User: The target is a bacterial nitroreductase family deazaflavin-dependent oxidoreductase: METRLGLAMPELEIPPRGTRGTDPPGGALLQRLIKPLAGMMVSRYRKSKGPTPPVMMGFPTVLLTTVGARTGNEHTHVLGGFAEGGDRWLVVASKGGSATHPHWFINLCKNPDRVWLEIGSRKVKVSPTVLKGAERETAYAKVVAVAPRYGSYLTKTDREIPVIRLEPVTE

The starting minibinder is: MKLTKPQKALLKVGKKQYDSLSEAEKRAFKEAEKDGVEGAVVVSGLGDFPFLVYLTKKGNTKARLVVDNPNEKSEPIEIYKNR

Where do they meet?

Expert: Hydrophobic binder side chains cover a helical target surface including Leu29, Leu33 and Leu37. Binder Phe49 nestles among target Met57, Phe59 and Val78, while binder Asp48 and Asp68 make polar contacts. All structures and binding changes here are computational predictions, not observations.

User: What about proline in place of Phe51 and leucine in place of Ala63?

Expert: The predicted loss is large. Both strand positions originally touch target Leu37, and the variant has no reliable pose. Proline may disrupt its strand, or leucine may crowd the interface.

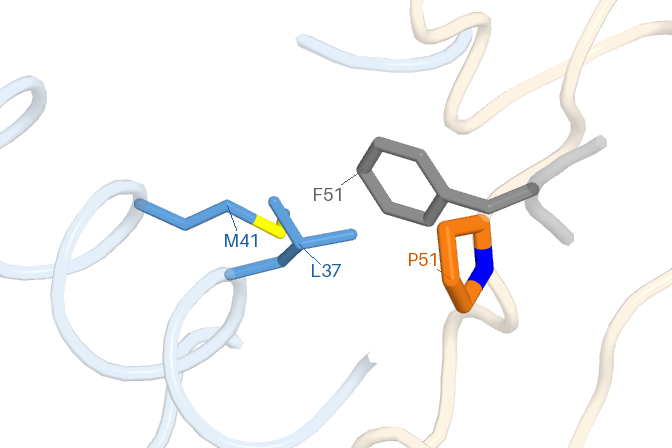
Proline (orange) in place of binder Phe51 (gray), with target Leu37 and Met41 (blue). Each close-up shows one of several predicted models, with close polar atoms joined by dashes; some don't hold up in repeat predictions, and the text doesn't count them.

User: Isoleucine in place of Leu46?

Expert: Predicted binding is essentially unchanged. Either side chain reaches target Leu37 and Ala38 from the first strand. The starting design stays.

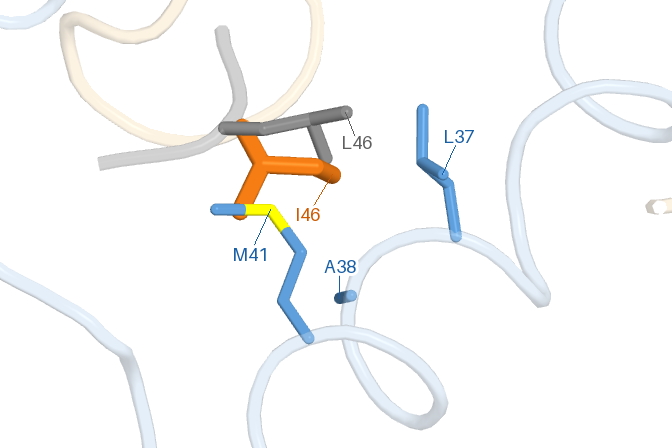
Isoleucine in place of Leu46, with target Leu37, Ala38 and Met41.

User: Glutamate in place of Ala9?

Expert: Predicted affinity holds steady, so it is not kept. This first-helix position still meets target Leu29, though binder Lys5 loses that contact.

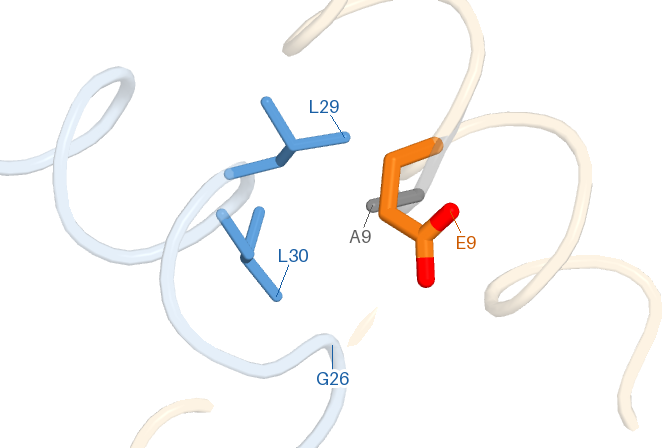
Glutamate in place of Ala9, with target Leu29 and Leu30.

User: Glutamate in place of Ala63, with threonine in place of Asp68?

Expert: Predicted binding is far weaker, with no dependable pose. Threonine cannot preserve the binder loop's salt bridge to target Arg149, and glutamate would put charge beside hydrophobic target Leu37. Either could be responsible.

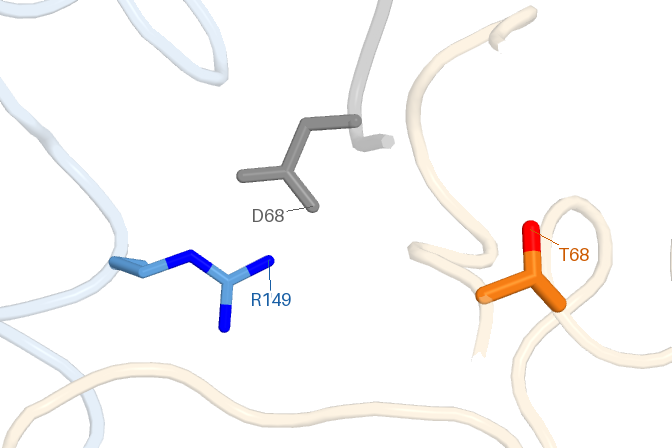
Threonine in place of Asp68, overlaid on the earlier pose, with target Arg149.

User: Isoleucine in place of Pro6?

Expert: Predicted affinity decreases. This first-helix proline touches target Leu29 and Leu33, whereas isoleucine retains only Leu33. Contacts with target Ile34 and Pro36 vanish elsewhere, suggesting that the compact ring helps seat the binder.

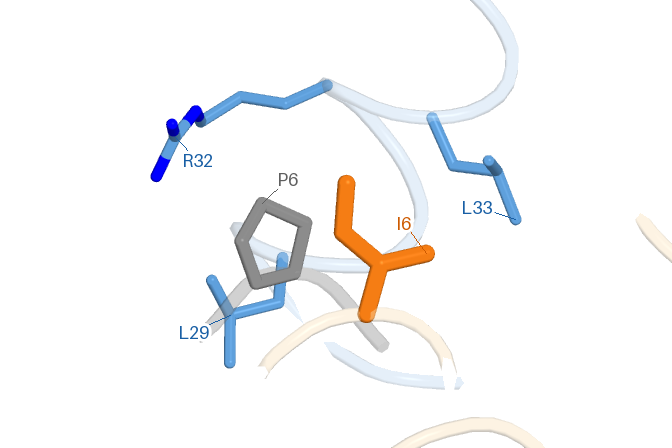
Isoleucine in place of Pro6, with target Leu29, Arg32 and Leu33.

User: Alanine in place of Glu75?

Expert: The predicted effect is neutral. This loop position gains a backbone hydrogen bond to target Arg44, while binder Ala9 leaves target Leu29. The starting design remains.

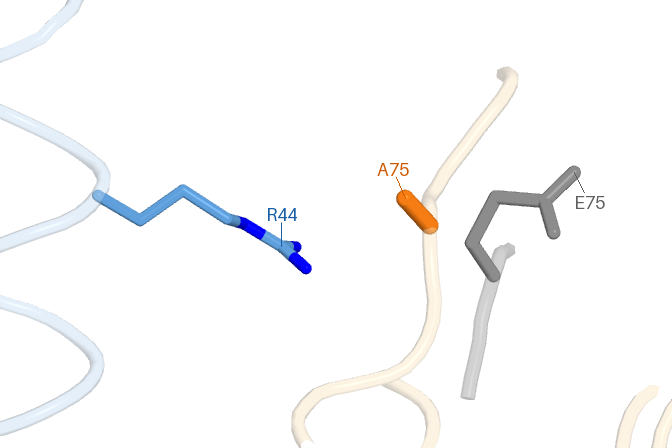
Alanine in place of Glu75, with target Arg44.

User: Tyrosine in place of Phe29 and glutamine in place of Gly45?

Expert: A predicted gain makes this the best design so far. Glutamine extends from the first strand to target Pro24 and Lys95, where glycine has no lasting contact. Binder position 29, in the second helix, has no stable target contact either way. Glutamine seems the likelier contributor, but neither mutation is isolated. Both carry forward.

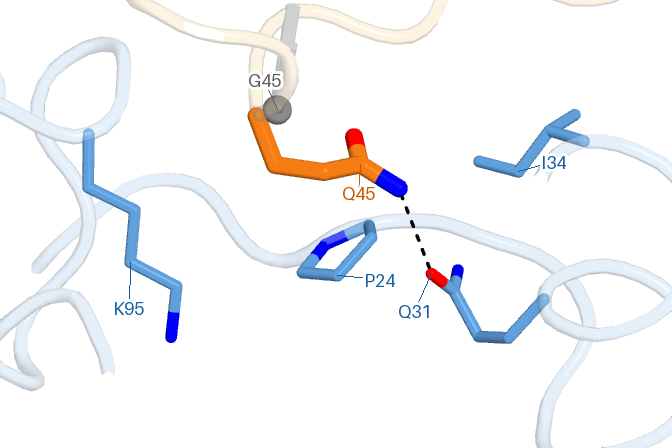
Glutamine in place of Gly45, with target Pro24 and Lys95.

User: Glutamate in place of Ala9, plus glutamine in place of Ser44?

Expert: Predicted affinity is about the same, and neither is kept. Glutamate maintains contact with target Leu29, while the first-strand glutamine, like serine, only grazes target Lys95 and Gly96.

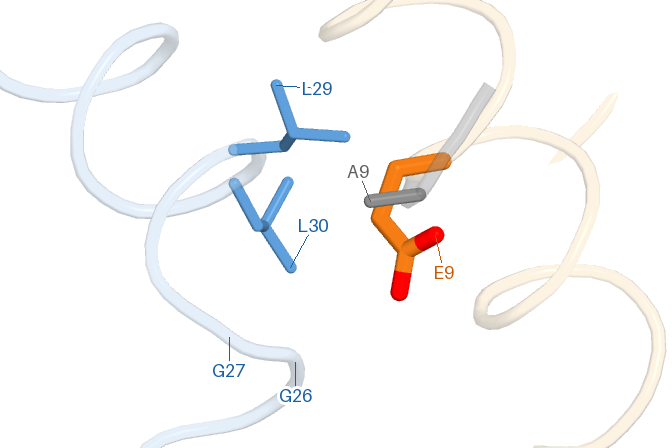
Glutamate in place of Ala9, with target Gly26, Gly27, Leu29 and Leu30.

User: Leucine in place of Asp68 and tyrosine in place of Ile79?

Expert: The predicted effect is strongly negative. Leucine forfeits the salt bridge to target Arg149, and the fourth-strand tyrosine trades target Pro36 for Met40. Lost charge pairing and added bulk are both plausible causes.

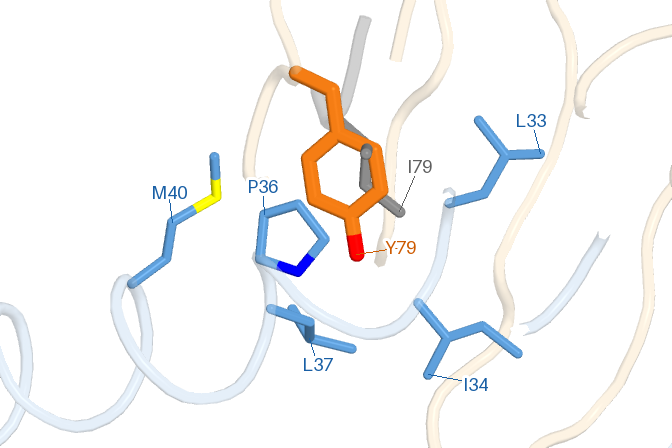
Tyrosine in place of Ile79, with target Pro36, Leu37 and Met40.

User: Glutamine in place of Asp48, with valine in place of Ile79?

Expert: Predicted affinity is lower. The loop aspartate's hydrogen bonds to target Ser94 and the backbone of Lys95 and Gly96 give way to bonding with target Tyr150. The shorter valine loses target Pro36, so either mutation may matter.

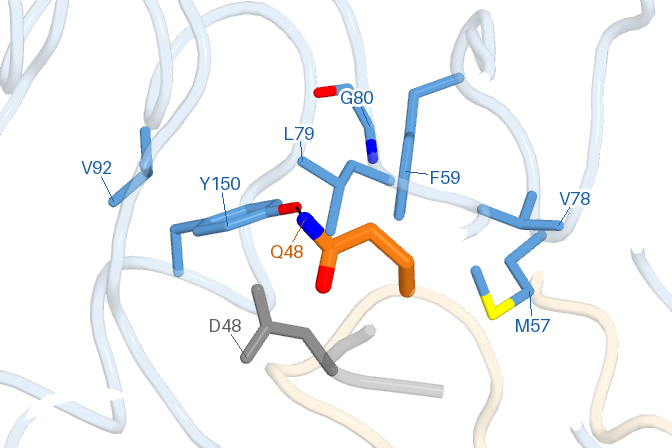
Glutamine in place of Asp48, with target Leu79 and Tyr150.

User: Glutamate in place of Ala9, together with isoleucine in place of Leu46?

Expert: Predicted binding is stronger, and both join the best design so far. Glutamate stays against target Leu29, while isoleucine restores contact with target Ala38, lost when binder Tyr29 and Gln45 enter. Each mutation alone is neutral in the starting design, so the benefit apparently depends on their pairing or the new background.

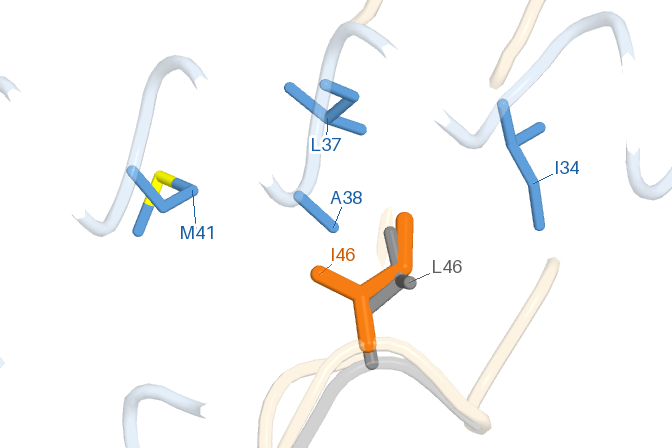
Isoleucine in place of Leu46, with target Ile34, Leu37 and Ala38.

User: Valine in place of Gln7?

Expert: This gives a predicted loss. Valine settles against target Leu29 and Leu33, but binder Pro6 loses both, and binder Glu9 loses the former. The first helix may shift, gaining contacts at the expense of existing ones.

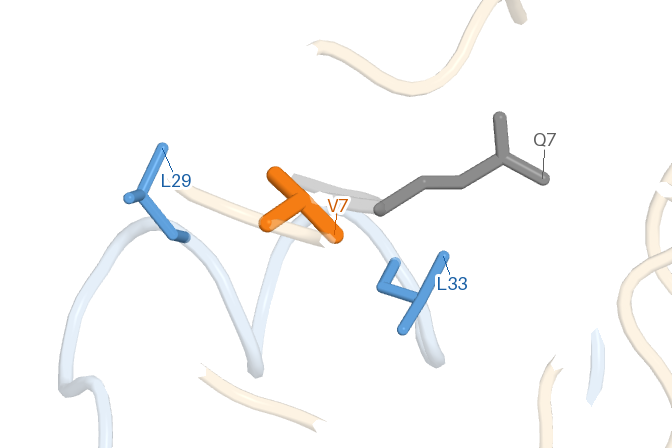
Valine in place of Gln7, with the old binder overlaid on the new pose beside target Leu29 and Leu33.

User: Lysine in place of Ser44 and isoleucine in place of Ala63?

Expert: Predicted affinity decreases sharply. The new lysine approaches target Lys156, probably causing repulsion. Isoleucine still touches target Leu37, but binder Ile77 no longer does.

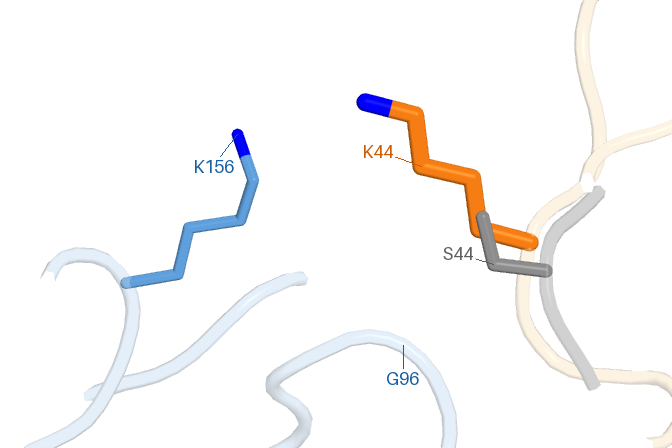
Lysine in place of Ser44, with target Gly96 and Lys156.

User: Lysine in place of Gln45, with valine in place of Ile79?

Expert: Predicted binding is much weaker. Lysine rests against target Pro24, which glutamine here only brushes, and valine again loses target Pro36. These contacts do not readily explain so large a change.

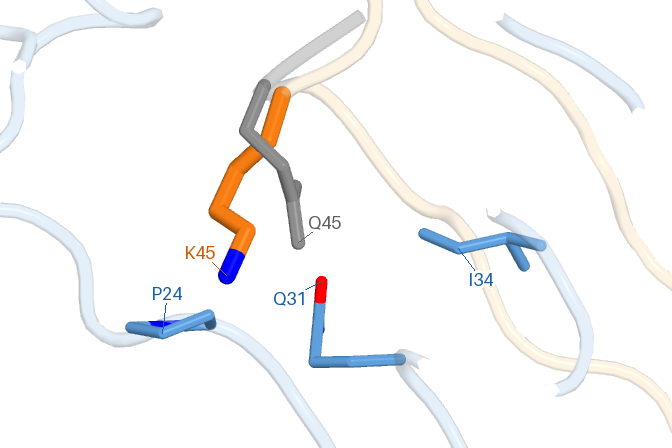
Lysine in place of Gln45, with target Pro24, Gln31 and Ile34.

User: Isoleucine in place of Ala63, alone?

Expert: The predicted effect is negative. This third-strand position retains target Leu37, while binder Ile77 loses target Leu37 and Arg44. Crowding would fit every variant that enlarges binder Ala63. The milder result also suggests that binder Lys44 adds its own penalty in the paired variant.

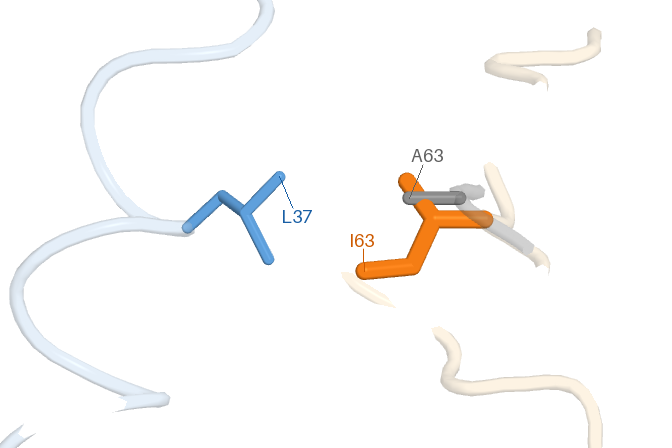
Isoleucine in place of Ala63, with target Leu37.

User: Glutamine in place of Ser44, alone?

Expert: Predicted affinity increases, and the mutation is kept. Where serine skims target Lys95 and Gly96, glutamine hydrogen-bonds to target Gln31 and the Pro25 backbone and lies against target Ile34. Binder Asp48 gains a backbone hydrogen bond with target Val78, although binder Val41 and Val43 lose contacts. The earlier neutral variant with Gln44 differs only in having Leu46, suggesting that binder Ile46 supports this arrangement.

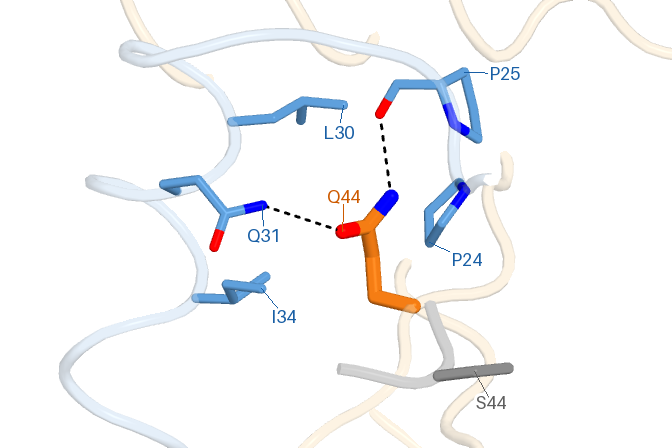
Glutamine in place of Ser44, with the old binder overlaid on the new pose beside target Pro25, Gln31 and Ile34.

User: Which design is best overall?

Expert: The binder carrying Glu9, Tyr29, Gln44, Gln45 and Ile46 has a confidently modelled interface and far stronger predicted binding than the start: MKLTKPQKELLKVGKKQYDSLSEAEKRAYKEAEKDGVEGAVVVQQIGDFPFLVYLTKKGNTKARLVVDNPNEKSEPIEIYKNR

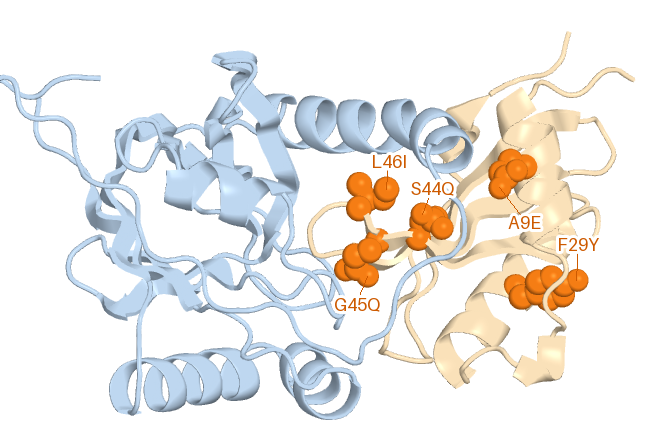
The final complex, with the target pale blue, the binder pale orange and the changed side chains as orange spheres.

User: What does this target want from a binder?

Expert: The predictions favor closely fitted hydrophobic side chains along the target's Leu29 to Met41 stretch, supplied by binder Pro6, Leu10, Ile46, Phe51, Ile77 and Ile79. Binder Phe49 provides an aromatic ring for the pocket around target Met57 and Phe59, though no variant tests it.

Around that core, they favor aspartate at binder position 48 for hydrogen bonding and at 68 for pairing with target Arg149. Neutral glutamines suit binder positions 44 and 45, alongside Ile46.

They disfavor enlarging binder Ala63 or putting branched hydrophobic residues at binder positions 6 and 7. On evidence from paired mutations only, they also disfavor lysine at binder positions 44 or 45, proline at 51, and replacing Asp48, Asp68 or Ile79.